User: A binder for this site on CdiI faces a mixed chemical problem: covering aromatic and aliphatic side chains on the target's strands while accommodating an arginine and a nearby acidic loop. How does this nanobody approach it?

Target: MNIIYFWYGENGNKEPGCRSDVLSDDGLDLLACLFTDHGGQKYESSLAWLDEGLSRVNQVELGTLKVSDWSRDSWGVELKNGMARIYSLYDEDCSIAIALDDFKKALLGWEKFIQAG

Starting nanobody: QLQLVESGGGLVQPGGSLRLSCEASGSTFLIYEMAWYRQAPGKQRELVAWIVDEYFRKYADSVKGRFTISRDNAKNTVYLQMNSLRPEDTAIYYCAATLLLSASARLHWGKGTPVTVSS

Co-folded model of the target and the binder:
Amino acid sequence: MNIIYFWYGENGNKEPGCRSDVLSDDGLDLLACLFTDHGGQKYESSLAWLDEGLSRVNQVELGTLKVSDWSRDSWGVELKNGMARIYSLYDEDCSIAIALDDFKKALLGWEKFIQAG
Amino acid sequence: QLQLVESGGGLVQPGGSLRLSCEASGSTFLIYEMAWYRQAPGKQRELVAWIVDEYFRKYADSVKGRFTISRDNAKNTVYLQMNSLRPEDTAIYYCAATLLLSASARLHWGKGTPVTVSS
């Protein structure tokens, strides 16, 4: 699994972006869809929700929860059985599952990237 | 609407070089970010290189220092220079495009060009 993080724009008008190879059958980058889904708000307003997502990943990884879900405005992820299933809230056929550890690394990297900028 | 046509694939020995080209048509090239992906038999398609403009580029760790992505906006073309090729670089290489500064993660794909690295 490959993922890159980058900034669009400059000085106070920048937005974080990412690109991965976690693709739907139709070639949609589902990891990018999930990570950039800020519900029409500035990305800074969702930092606490990224922390919550990491907490849910850790609880499923540790076995404190059998299943957890972390959803944004249009995209979500189901955390279960060592897997992370990324899905669309509006198209039930649009999803992909990846290893929980790969999802954890990607989410940690995304949060770290945003915080460093 | 956007059409992408790859060329430059072929058979090459380990340690050799190839230059892939992707020509875009049917839309304004400047509004797209460009990428190369590859897919080996029985594997999922993987990101190789990404270019936003002439100066901003990113690479997968497996190809850093060996591959260079570039674009020529006057020719509506993106390139992948592949040096020090290894057997594990054997794949079909795909050109991809997405709208610049878009939250959309929808990619436009070429048909691919095969690359075989074999002694």

Model: Every structure and binding outcome here comes from prediction, with nothing measured. Numbering runs sequentially along each chain, not by an antibody scheme.

Binder L47, W50 and K58 gather around target I4, with W50 also against target R19. Binder F56 meets target F6, while binder E33 and L101 contact target Y8. In the framework, Y37 hydrogen-bonds to the backbone of target S20 and W109 covers target L23. In CDR3, A105 and R106 hydrogen-bond to the backbone of target D29 and D26, respectively.

User: The starting design is the current lead for the first round. True or false: the S104->F variant is predicted to outperform it.

Model: False, the two are predicted to tie. In CDR3, S104 only grazes target R19, and phenylalanine brushes target L28 and C33 instead. The ring apparently buries too little surface to matter, so serine stays.

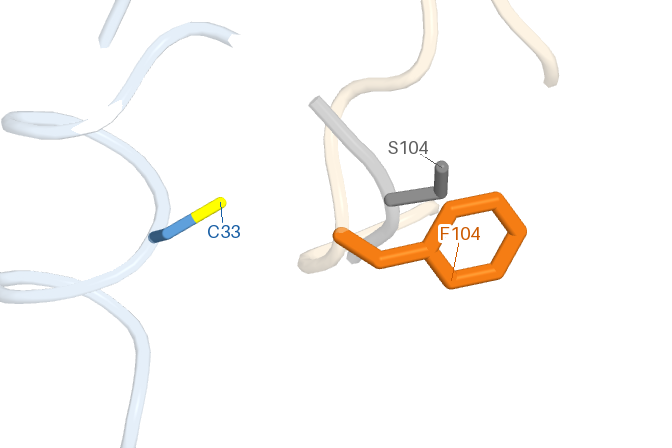
S104->F near target C33, with the old side chain gray, the new one orange and target residues blue. In every panel, a dashed line is a polar contact in that particular model; only those that persist from model to model count as bonds in the text.

User: Is R106->V likely to be harmful to binding?

Model: Yes, it is predicted to be very harmful. This CDR3 arginine donates a hydrogen bond to the backbone of target D26, in the acidic loop. Valine lacks its reach, charge and side-chain donors, any of which could matter. The variant cannot be placed reliably on the target, so its contacts are unknown, and R106 stays.

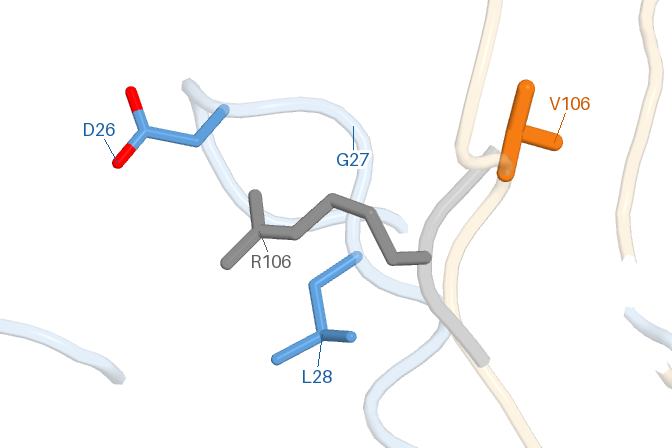
R106->V superimposed on the earlier design's pose, beside target D26, G27 and L28.

User: Would the L101->P variant be expected to bind better or worse than the current lead?

Model: Better, by prediction. Leucine at this CDR3 position rests against target Y8. Proline keeps that packing and adds a backbone hydrogen bond to the same tyrosine, although binder F56 loses its contact with target F6. Proline restricts the backbone and may hold the loop in a shape suited to the new bond. The mutation is carried forward.

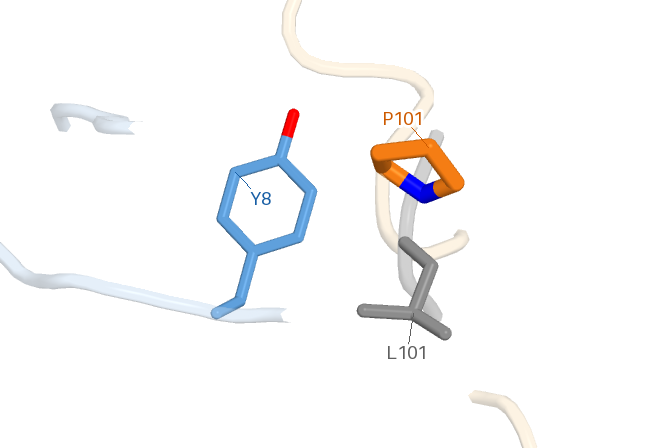
L101->P beside target Y8.

User: Determine whether the Y55->D variant retains, exceeds or falls short of the current lead's predicted binding.

Model: It falls short in the prediction. Neither residue at this CDR2 position makes a lasting target contact. Elsewhere, binder F56 regains target F6, and binder E46 gains a hydrogen bond to target N2 but also comes near target D21. Repulsion between those two acids might outweigh the gains, though the link to the mutation is indirect. The current lead is unchanged.

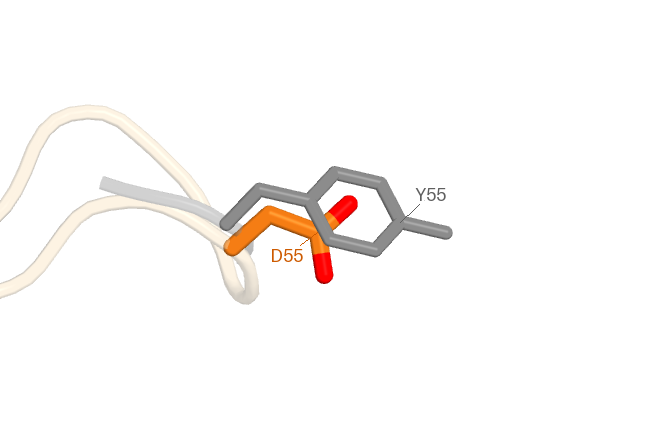
Y55->D, with no target residue near enough to be drawn.

User: Up, down or flat: predicted binding after F56->I?

Model: Up. In the current lead, this CDR2 phenylalanine has no consistent contact with the target, and isoleucine makes none either, so the contacts do not explain the gain. The smaller, branched side chain may simply suit the binder's own loop. The current lead now carries L101->P and F56->I.

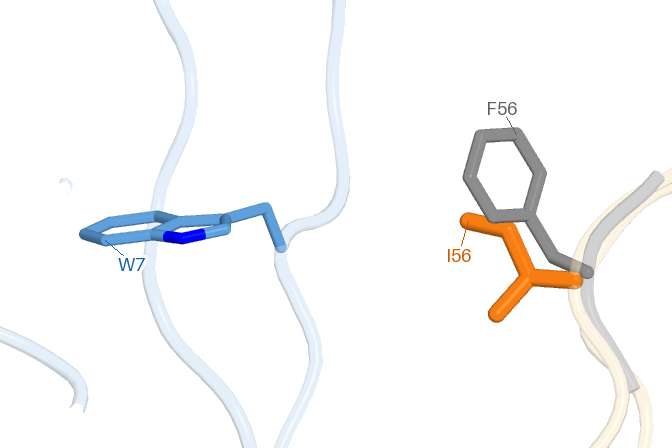
F56->I with target W7.

User: True or false: the T98->W variant would outperform the current lead in modelled binding.

Model: False, it is predicted to underperform badly. T98 in CDR3 lies at the fringe of target R19. Tryptophan packs against that arginine, but binder L107 loses its own contact with it. The bulky ring seems to displace a better-fitting neighbour, so threonine is kept.

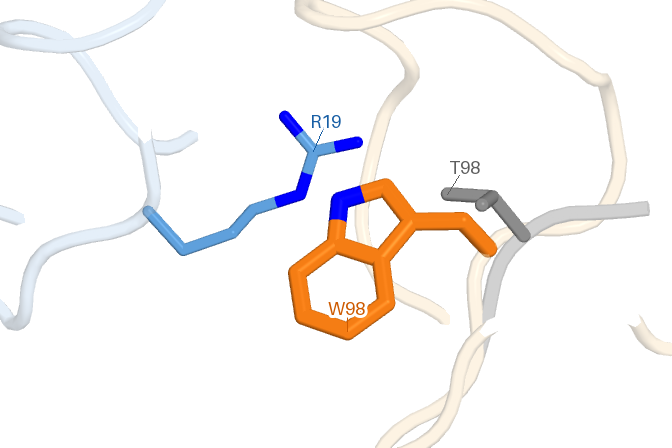
T98->W beside target R19.

User: Is K58->R likely to harm binding?

Model: Yes, a large loss is predicted. This CDR2 lysine lies against target I4 and hydrogen-bonds to the backbone of target Y5. Arginine preserves the packing but not the bond. Binder E33, V52 and L100 gain contacts with target Y8, while binder L107 loses target R19 and binder W109 loses its bond to the backbone of target G27. The charge is the same, so the larger, flatter tip probably shifts the fit. Lysine stays.

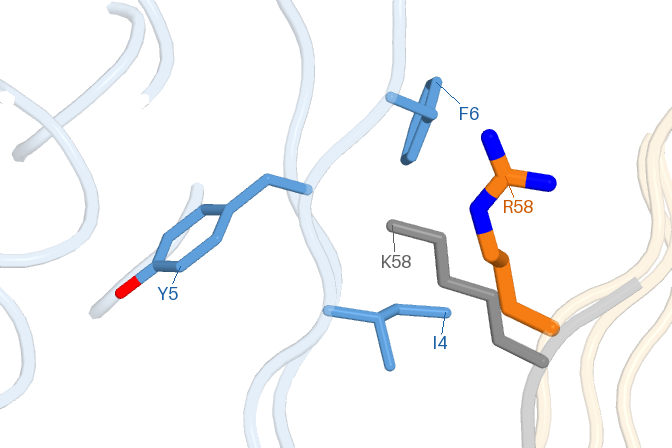
K58->R alongside target I4, Y5 and F6.

User: Would the S104->G variant be expected to bind better or worse than the current lead?

Model: Neither, it is predicted to be about the same. Serine has no persistent target contact in this design. Glycine skims target L28, A32, C33 and T36, and the backbone bond from binder P101 to target Y8, absent in the current lead, reappears. Since phenylalanine also ties, this CDR3 position seems tolerant of size. The mutation is not adopted.

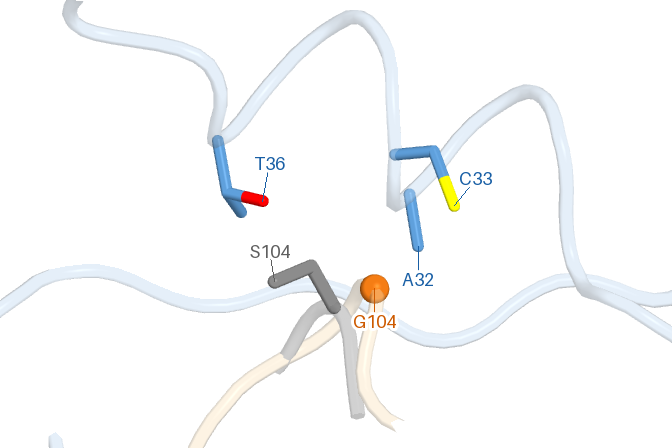
S104->G near target A32, C33 and T36.

User: Does the R106->H variant retain, exceed or fall short of the current lead's computed binding?

Model: It is predicted to fall far short. In the current lead, binder R106 has only glancing contact with target D26 and L28, which hardly explains such a loss, and the histidine variant gives no trustworthy arrangement to inspect. Histidine is shorter and mostly neutral, so it may forfeit attraction to the acidic loop. Arginine is kept.

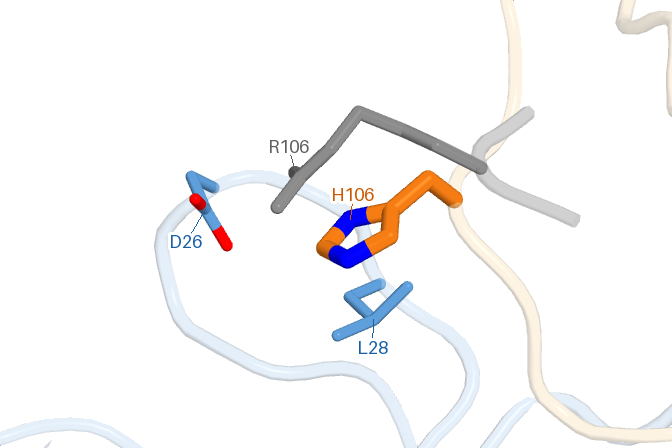
R106->H overlaid on the earlier design's pose, with target D26 and L28.

User: Up, down or flat: expected binding after Y32->W?

Model: Flat. This CDR1 tyrosine packs against target Y8, whereas tryptophan only grazes it. The larger ring adds no packing, and the looser contact has no evident cost, suggesting that this pairing contributes modestly. Tyrosine stays.

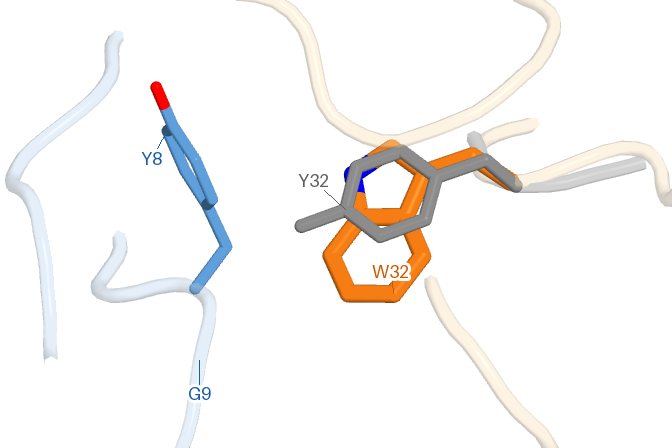
Y32->W next to target Y8 and G9.

User: True or false: the R106->N variant is expected to outperform the current lead.

Model: False, its predicted binding is much worse. Arginine's light contacts with target D26 and L28 give way to a complex too uncertain to interpret. Asparagine can donate hydrogen bonds but is short and uncharged, so polarity alone appears insufficient. The current lead stands.

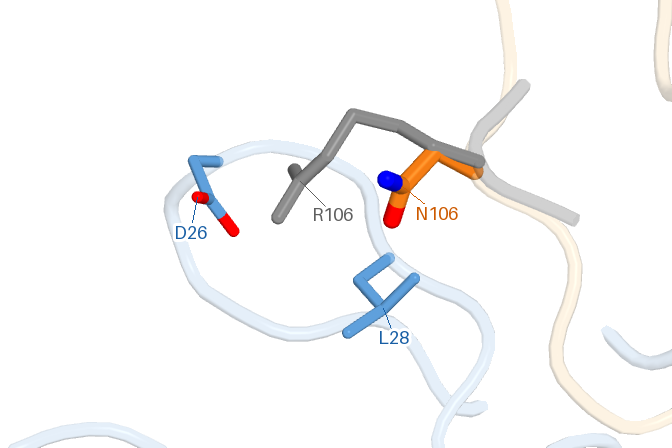
R106->N placed on the earlier design's pose, near target D26 and L28.

User: Is R106->W likely to be harmful?

Model: Yes, severely so in the prediction. Tryptophan offers bulk where arginine skirts target D26 and L28, but no dependable binding geometry emerges. Valine, histidine, asparagine and tryptophan all lack a positive charge on a long, flexible chain, which is a plausible common cause. Binder R106 remains.

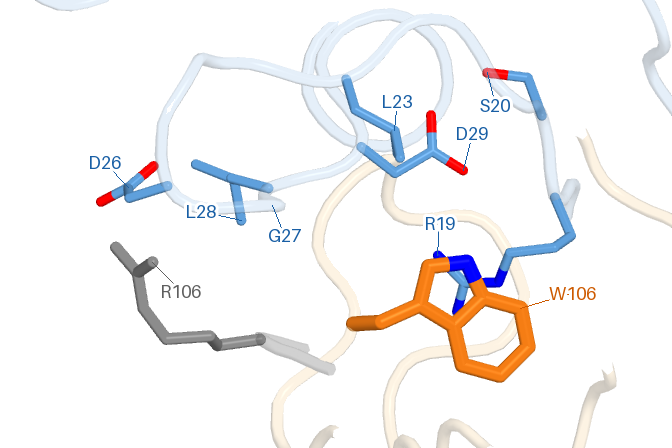
R106->W superimposed on the earlier design's pose, among target residues including R19, L23, D26 and D29.

User: This round applies Y55->D to the lead that now carries I56. Would it be expected to bind better or worse than that lead?

Model: Better, as modelled. Again neither tyrosine nor aspartate holds a target contact, but now binder E33 gains packing against target F6, and the unfavourable approach of binder E46 to target D21 is not among the changes. The two backgrounds differ only by F56->I, so the mutation's effect seems to depend on its CDR2 neighbour, perhaps through loop shape. Y55->D joins the current lead.

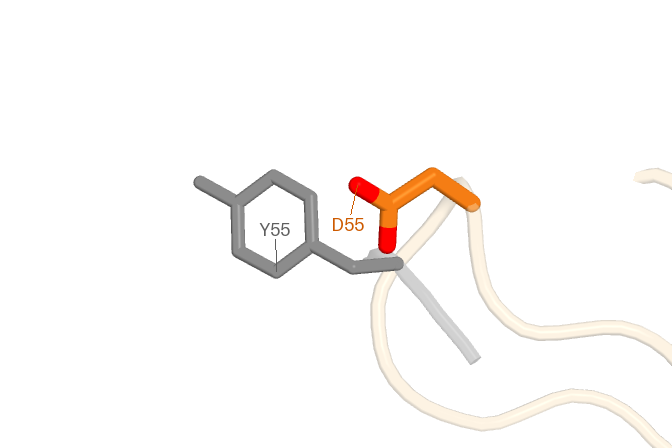
Y55->D, with no target residue within drawing range.

User: Determine whether the E33->V variant retains, exceeds or falls short of this lead's predicted binding.

Model: It falls far short in the prediction. E33 in CDR1 lies against target F6 and forms a salt bridge with target R19. Glutamate suits both, offering methylene groups to the ring and a carboxylate to the arginine. Valine cannot pair with that charge, a likely reason for the loss, although the variant's placement is too uncertain to show its contacts. Glutamate stays.

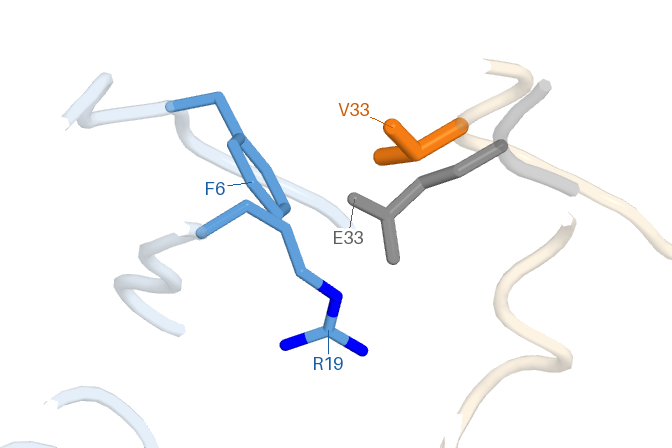
E33->V overlaid on the earlier design's pose, with target F6 and R19.

User: Up, down or flat: modelled binding after A105->P?

Model: Flat. This CDR3 alanine nestles against target D29 and the target's helical A32 and C33. Proline keeps the helix contacts, but no longer packs against the aspartate. Binder L47 also loses target R19 and S20, and binder K58 loses its bond to the backbone of target Y5. The contacts do not explain why these losses are tolerated. Alanine is kept.

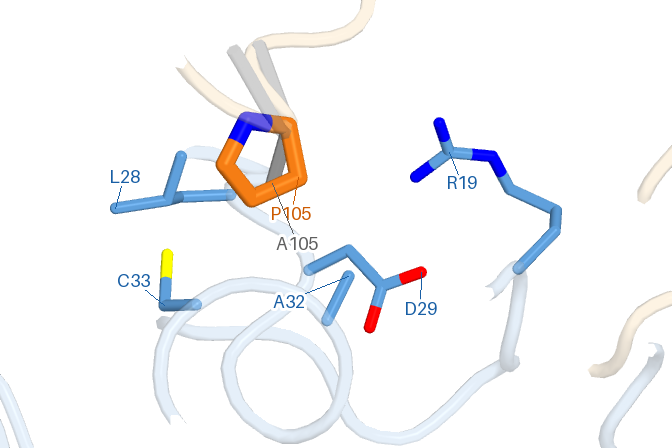
A105->P among target R19, L28, D29, A32 and C33.

User: True or false: the K58->N variant would outperform the current lead in predicted binding.

Model: False, it is predicted to underperform by a wide margin. Asparagine still meets target I4 but lacks lysine's bond to the backbone of target Y5, probably because it is too short. Arginine loses that bond too, yet so does the A105->P variant, which ties, so the bond alone is unlikely to be the explanation. Lysine's particular combination of length, shape and charge may be what matters, and it stays.

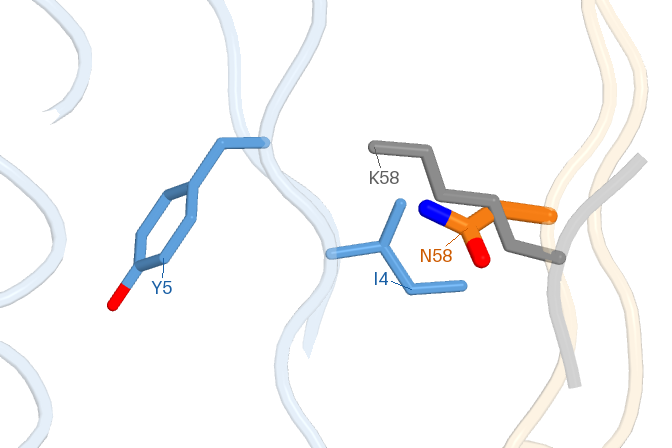
K58->N beside target I4 and Y5.

User: Which design ranks best overall?

Model: The nanobody carrying L101->P, F56->I and Y55->D, which is predicted to bind far better than the start and has a confidently modelled interface.

Its sequence is: QLQLVESGGGLVQPGGSLRLSCEASGSTFLIYEMAWYRQAPGKQRELVAWIVDEDIRKYADSVKGRFTISRDNAKNTVYLQMNSLRPEDTAIYYCAATLLPSASARLHWGKGTPVTVSS

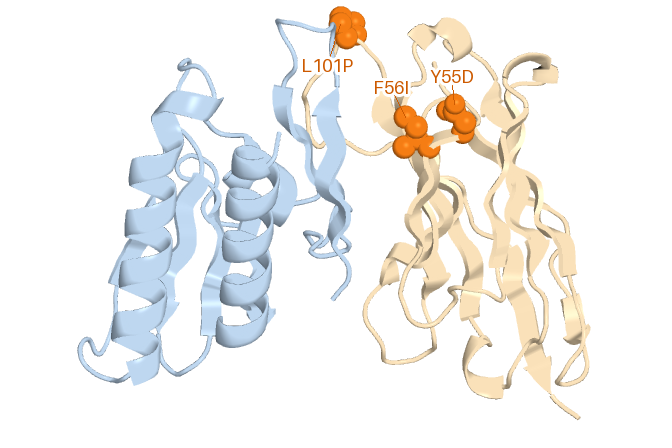
The whole final complex, with the target pale blue, the binder pale orange and side chains that differ from the start as orange spheres.

User: What does this target want from a binder?

Model: The predictions favor specific charged side chains around a broad packing surface. Binder position 33 calls for glutamate beside target F6 and R19, position 58 for lysine along target I4 and Y5, and position 106 for arginine near the acidic loop. Binder Y37, R45, L47, W50, L107 and W109 supply much of the packing, across target I4, F6, R19, D21 and L23, although no round tests them directly. Binder Y32 and A103 cover target Y8, and binder A105 meets the helix.

The predictions also favor proline at binder position 101, isoleucine at 56 and, with that isoleucine present, aspartate at 55. None is a steady contact in the final complex, so they may act by shaping the loops. Binder positions 32, 104 and 105 tolerate the substitutions tried, without gain. The changes to avoid are tryptophan's bulk at 98 and the replacement of E33, K58 or R106, even when, as with K58->R, the charge is preserved.